Designing a minibinder against a Bacillota L7Ae family protein

A methionine lies in the middle of the binding site on our target, an L7Ae/L30e/S12e/Gadd45 family ribosomal protein from Bacillota. Around it, two helices present a nonpolar patch bordered by charged residues and a loop tyrosine.

Target sequence: MVNKIYSMIGIANRAGYLKVGETACVNAIKKNKAKIVLIADDASFNTKKKFVNMCNSKNIAFKIFGKKDEIGYSIGKSSISILAVCNNEFLNGFLKLFDGVSPENN

The starting design is a helical minibinder of 92 residues: SAEDIIENSELIYDILQGFLDRLEKVLKSGKKTSESEKKRVQKYFNFVEYVESELKKLKPKEKKKYGKKVKKLQKLARKVKELVIKFFSQQQ

This is the structural model for those sequences.
């Protein structure tokens, strides 16, 4: 569920496991700290192409979803096209949410 | 927020269990720890404090509705916190 994903982004940010924005994400990918990269659906074509290529090159998971304004809102910022999640336990949580195989959450 | 934690309560439980498992291994080893490991454990403490703080904000109606999930998370969070305190005690 998309609402659960935005909620989990907020939780990961509060936990200190996010790198936010293009420069921070490039660095996290290059240093192999990024575990999964989250890319806004409405990010520019060039941004999507850049990060998909970088992630594929490094065999790093990525997901394209949501809107940059909603992603920004989930972490108290205005507009965010790109995030990197830098923790393995949170990686597993995000993969479950995107795959729809999460345990019952009610 | 408390709503965010409840909405993802099973995933938060799994995350806390992962933190606990790592802490138990580090404490059992008895080895000197790196600065990066100390930073990692500090983040565990900060996250546990966040989870406990948000669960305290739940209204009585919400606590009744989600009581099993809340108690389960609070118990695990307390256990992680206890091991974090033990970890830093060994570093003095």
């Amino acid at each position: 569920m998309v609402n659960k994903i935005y909620s989990m982004i907020g939780i990961a940010n509060r936990a200190g496991y996010l790198k936010v924005g293009e420069t921070a994400c490039v660095n996290a990918i290059k240093k192999n700290k990024a575990k999964i990269v989250l890319i806004a659906d409405d990010a520019s074509f060039n941004t999507k192409k850049k990060f998909v290529n970088m992630c594929n090159s490094k065999n790093i998971a990525f997901k394209i979803f949501g809107k940059k304004d909603e992603i920004g809102y989930s972490i108290g910022k205005s507009s965010i096209s790109i995030l990197a999640v830098c923790n393995n336990e949170f990686l597993n949580g995000f993969l479950k949410l995107f795959d729809g195989v999460s345990p019952e959450n009610n | 927020s408390a709503e965010d934690i409840i909405e993802n309560s099973e995933l938060i439980y799994d995350i806390l269990q992962g933190f606990l498992d790592r802490l138990e291994k580090v404490l059992k080893s008895g080895k000197k720890t790196s600065e990066s490991e100390k930073k990692r454990v500090q983040k565990y403490f900060n996250f546990v404090e966040y989870v406990e703080s948000e669960l305290k904000k739940l209204k009585p109606k919400e606590k009744k509705k989600y009581g099993k999930k809340v108690k389960k998370l609070q118990k695990l969070a307390r256990k992680v916190k206890e091991l974090v305190i033990k970890f830093f005690s060994q570093q003095q």

On the binder's first helix, N8, L11 and I12 surround that methionine, target M8, while I15 and F19 reach toward target F90 and Y17 respectively. The binder's second helix contributes K43, F47 and Y50. Each candidate makes one or more replacements in the working design, the best one so far. However plausible, the structures and binding effects here are all computed, not measured.

Mutant L11F has greatly diminished predicted binding. The binder's leucine rests against target M8, G93, K96 and L97, whereas phenylalanine keeps only K96 and L97, and binder I12 also loses M8. The ring is probably too bulky to settle against the target helix at G93.

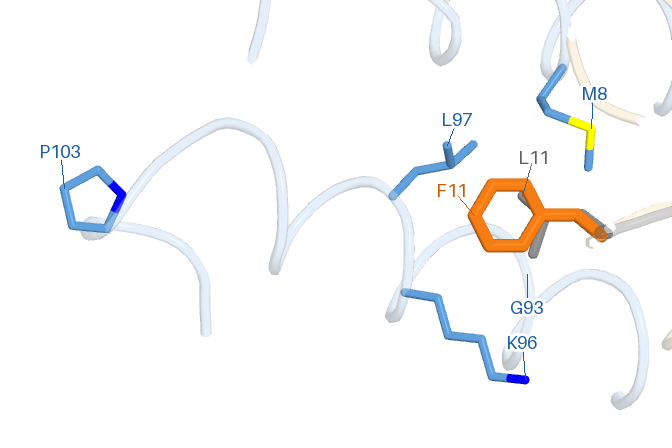
L11F beside target M8, G93, K96 and L97, with the old side chain gray, the new one orange and target residues blue. In every panel, a dashed line is a polar contact in that particular model; a bond that most other predictions lack is treated as absent in the text.

Should F19Y be adopted, the target is expected to be held more weakly. Both rings touch target E89, but tyrosine exchanges packing against target Y17 for a hydrogen bond to it. That bond may not repay the cost of taking a hydroxyl out of water.

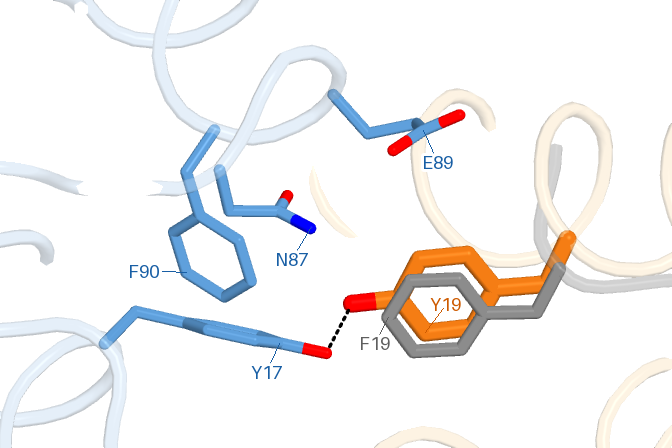
F19Y near target Y17, N87, E89 and F90.

Introduced together, I5L, E7S and F47D produce a large predicted loss in binding. This candidate cannot be placed reliably on the target. Binder F47 normally covers target I11, A15 and F90, so a charge on that nonpolar surface is a likely culprit, though the other replacements may contribute.

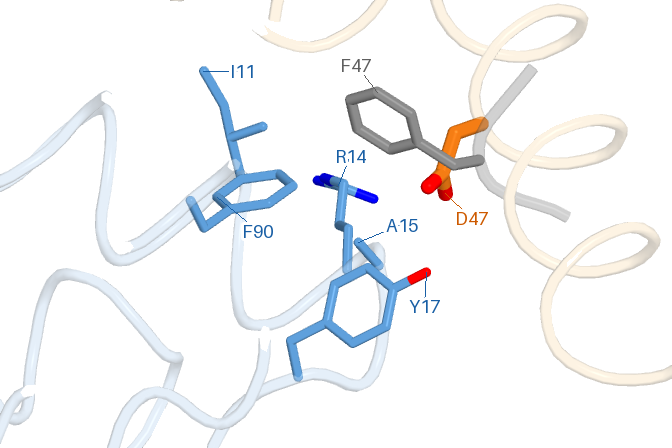
F47D with target I11, R14, A15, Y17 and F90.

According to the prediction, the L11V variant binds better than the working design. Valine keeps target M8, G93 and L97 while giving up K96, and binder N8 gains packing against target K4. Taken with L11F, this suggests a tight space that suits a small nonpolar side chain. L11V is carried forward.

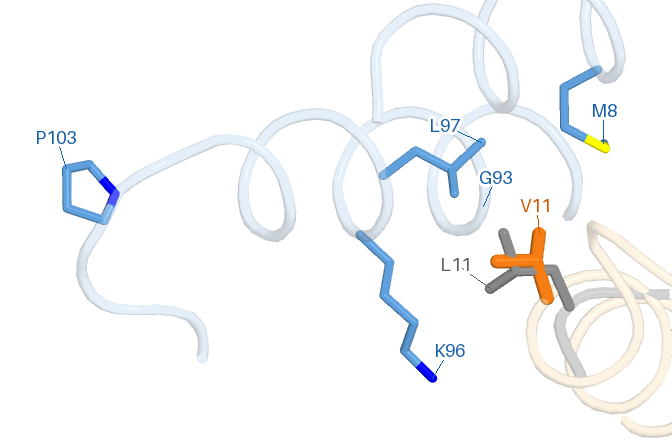
L11V among target M8, G93, K96 and L97.

For F19M, the computed binding outlook is likely neutral. Methionine stays against target E89 but leaves Y17, while binder Y44 gains a hydrogen bond to E89. These changes may offset each other, and the working design keeps F19.

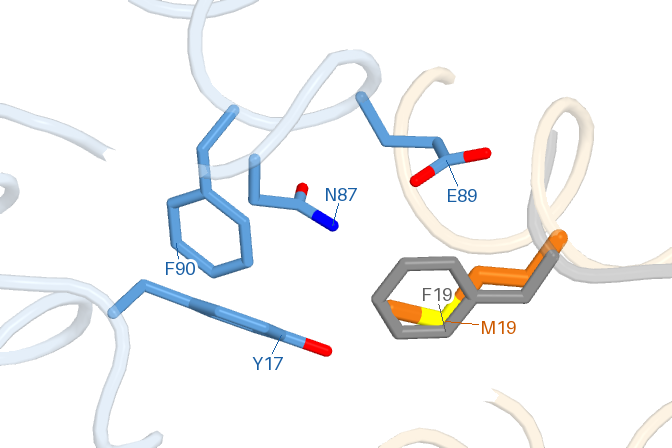
F19M beside target Y17, N87, E89 and F90.

With I5V, E7R and I15M, predicted binding goes sharply down. No dependable bound arrangement emerges. Binder E7 lies against target K4 and hydrogen bonds to target S7, so arginine could bring charge repulsion. Its effect cannot be separated from altering binder I15, against target E89 and F90, or binder I5, which grazes target I11.

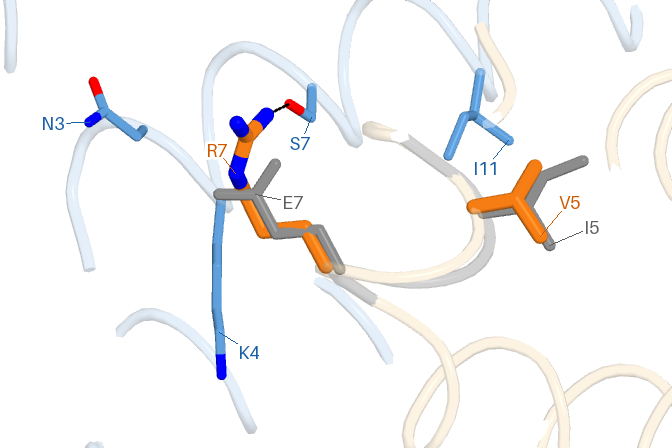
E7R and I5V with target N3, K4, S7 and I11.

The double mutant G18Q and K43D shows much diminished binding in the prediction. Binder K43 hydrogen bonds to the backbone of target G16 and lies along target Y17, while the shorter aspartate loses the bond and scarcely reaches the ring. Binder F19 also leaves target E89. New bonds do form, from binder Q18 to target N92, binder R22 to target E89, and binder Y44 to target N87 and E89, but they apparently fail to compensate.

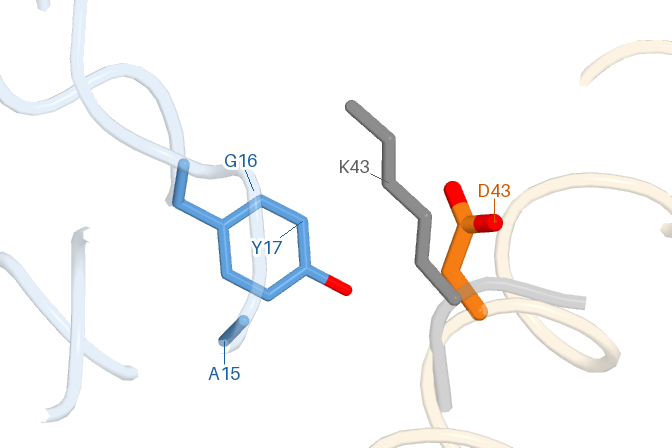
K43D next to target A15, G16 and Y17.

Should F19W be adopted, the modelled hold on the target becomes far weaker. Tryptophan retains target Y17 and E89 and adds F90, and binder R22 gains a salt bridge to E89, while binder N8 loses its packing against target K4. These contacts hardly explain so large a drop, though the bigger ring might shift the helix.

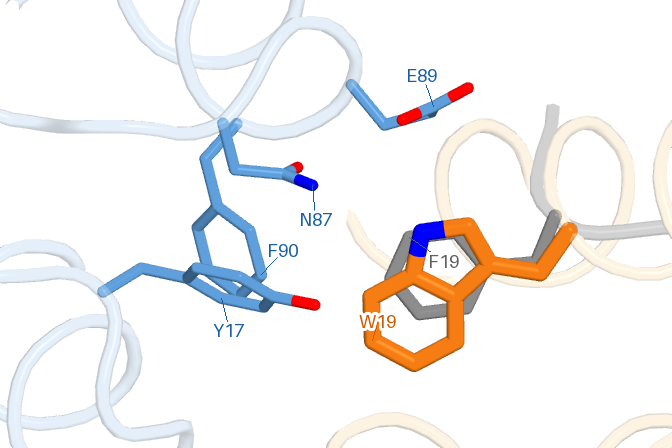
F19W near target Y17, N87, E89 and F90.

Placed in the working design, N8Y and D14W produce a large loss in computed binding. How this candidate would sit is uncertain. Binder N8 normally fits against target K4 and M8 and hydrogen bonds to the K4 backbone, and binder D14 forms a salt bridge with target K96. Tyrosine may crowd the former site, and tryptophan cannot supply the charge for the latter.

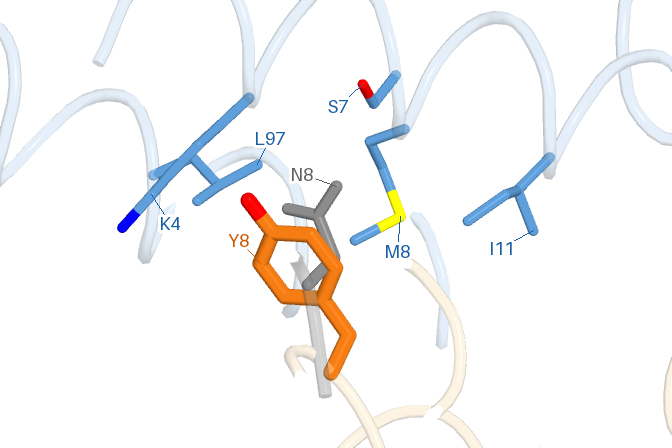
N8Y with target K4, S7, M8 and I11.

The variant with N8Q and F47L is predicted to bind far worse than the working design. It too has no trustworthy placement. Glutamine may be too long for the bond to the target K4 backbone, and leucine may cover target I11, A15 and F90 less well than a ring. Either or both could be responsible, conservative as they look.

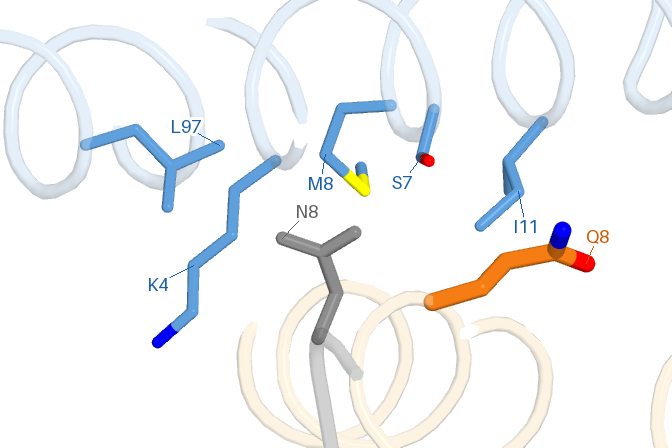
N8Q, with the variant laid onto the earlier design's pose, near target K4, S7, M8 and I11.

For F19M, Y44K and Y50L together, the predicted outlook is positive. Binder M19 touches target Y17 and E89, K44 only brushes Y17, and L50 keeps target R14 while adding A15. Binder I15 now reaches target M8, and binder E54 forms a salt bridge with R14, although binder K57 brings a like charge close. Since F19M alone is neutral, the gain probably involves the other replacements, perhaps through leucine making room around R14. All three are carried forward.

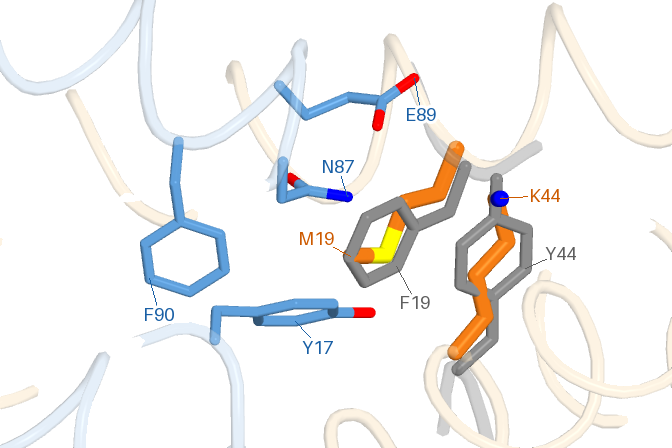
F19M and Y44K beside target Y17, N87, E89 and F90.

What happens with I12P, M19Y and K43L is that expected binding falls steeply. The complex cannot be modelled with confidence, and each replacement is suspect. Proline can distort the helix where binder I12 meets target M8 and I11, tyrosine has already fared poorly at binder position 19, and leucine cannot make lysine's hydrogen bond to target G16.

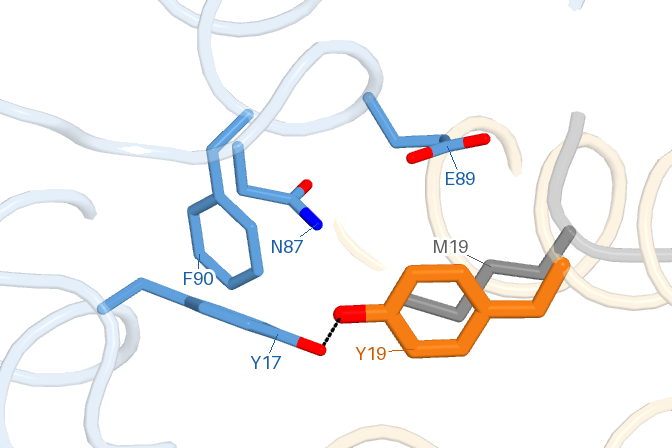
M19Y with target Y17, N87, E89 and F90.

In mutant R78K, predicted binding is preserved. This position is on the binder's third helix, where neither side chain keeps contact with the target. Binder I15 loses its touch on target M8 at no evident cost. The working design keeps R78.

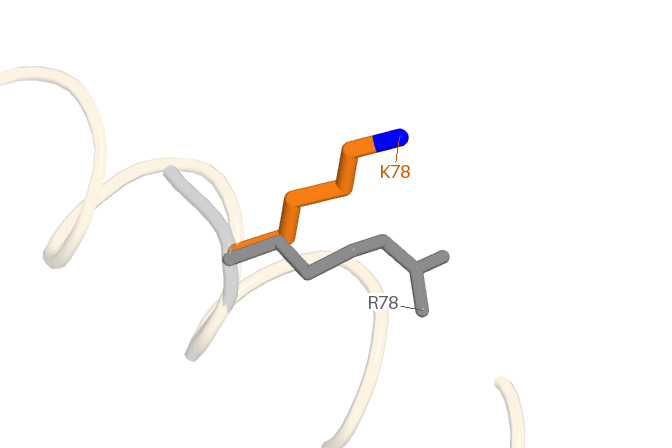
R78K, with no target residue close enough to be drawn.

Should I15Y be adopted, the target is predicted to be held far more weakly. Binder I15 nestles among target M8, E89 and F90, near the middle of the interface, and with tyrosine there the binder finds no reliable position. A large ring with a polar tip probably fits poorly in this mostly nonpolar space.

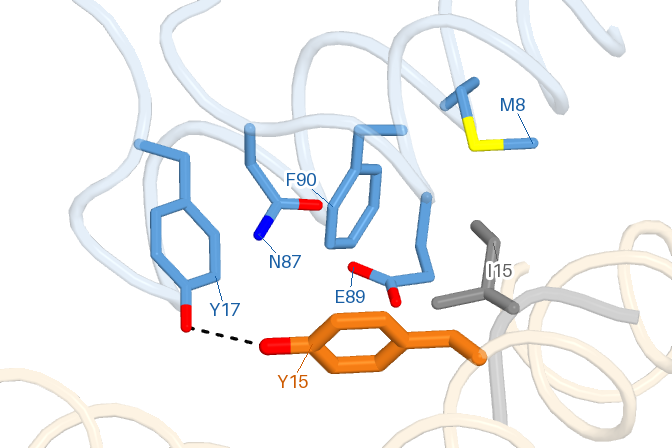
I15Y among target M8, Y17, N87, E89 and F90.

Introduced into the working design, E7F and E54D produce a gain in computed binding. Binder F7 gives up glutamate's hydrogen bond but spreads over target N3, K4 and S7. Binder N8 now bonds to S7, and binder I5 settles against target I11. Binder D54 keeps the salt bridge to target R14, and binder K57 is no longer close to that arginine. Broader packing, less repulsion or both could explain the gain, and both replacements are carried forward.

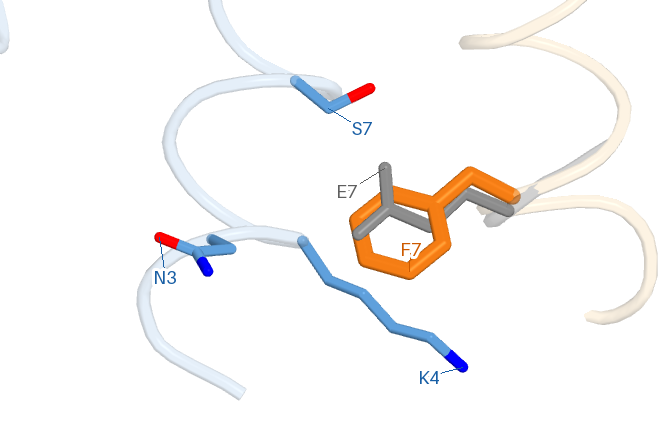
E7F beside target N3, K4 and S7.

According to the prediction, the variant with D4E and K43S binds about as well as the working design. Binder E4 stays against target I11 and trades a hydrogen bond to target S7 for a salt bridge with target R14. Binder S43 gives up the bond to target G16 but hydrogen bonds to target Y17 and still lies against it, while binder L50 picks up target A15. The exchanges seem to balance, and neither replacement is kept.

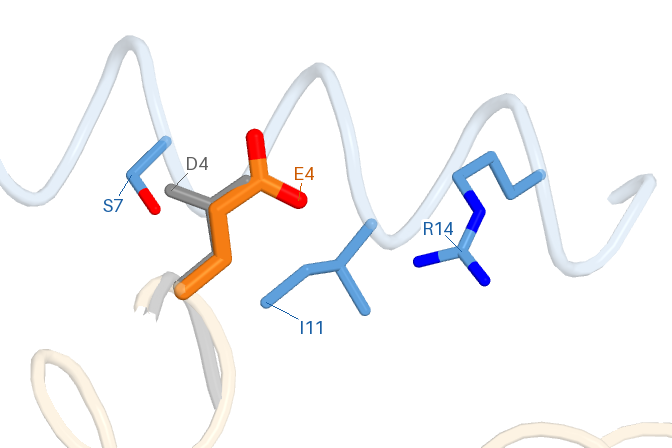
D4E near target S7, I11 and R14.

The best design overall carries E7F, L11V, F19M, Y44K, Y50L and E54D. Its interface is modelled with confidence, and it is predicted to bind far better than the starting design.

Final sequence: SAEDIIFNSEVIYDILQGMLDRLEKVLKSGKKTSESEKKRVQKKFNFVELVESDLKKLKPKEKKKYGKKVKKLQKLARKVKELVIKFFSQQQ

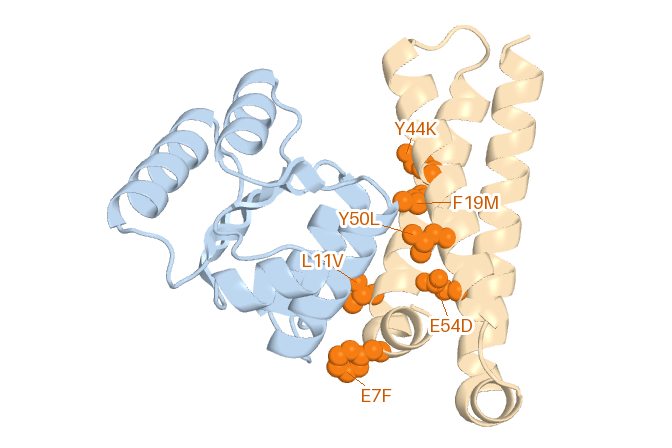
The whole final complex, with the target pale blue, the binder pale orange and side chains that differ from the start as orange spheres.

Against this target, the predictions favor a closely fitted nonpolar core over target M8, I11, A15 and F90. The binder supplies it with a small valine at position 11, isoleucines at 12 and 15, and phenylalanine at 47. Binder position 19 accepts methionine or phenylalanine beside target Y17. Phenylalanine at binder position 7 and leucine at 50 belong to improved designs, though neither is tested alone.

Around that core, the favored design keeps polar partners: binder D4 for target S7, binder N8 for the target K4 backbone, binder D14 for target K96, and an acid at binder position 54 for target R14. Binder position 43 appears to need a residue that can hydrogen bond to the target loop at G16 or Y17, as lysine and serine do.

The predictions argue most directly against phenylalanine at binder position 11, tyrosine at 15, and tyrosine or tryptophan at 19. With less certainty, because the replacements come in groups, they also discourage arginine at binder position 7, a larger residue at 8, proline at 12, aspartate or leucine at 43, and loss of the ring at 47.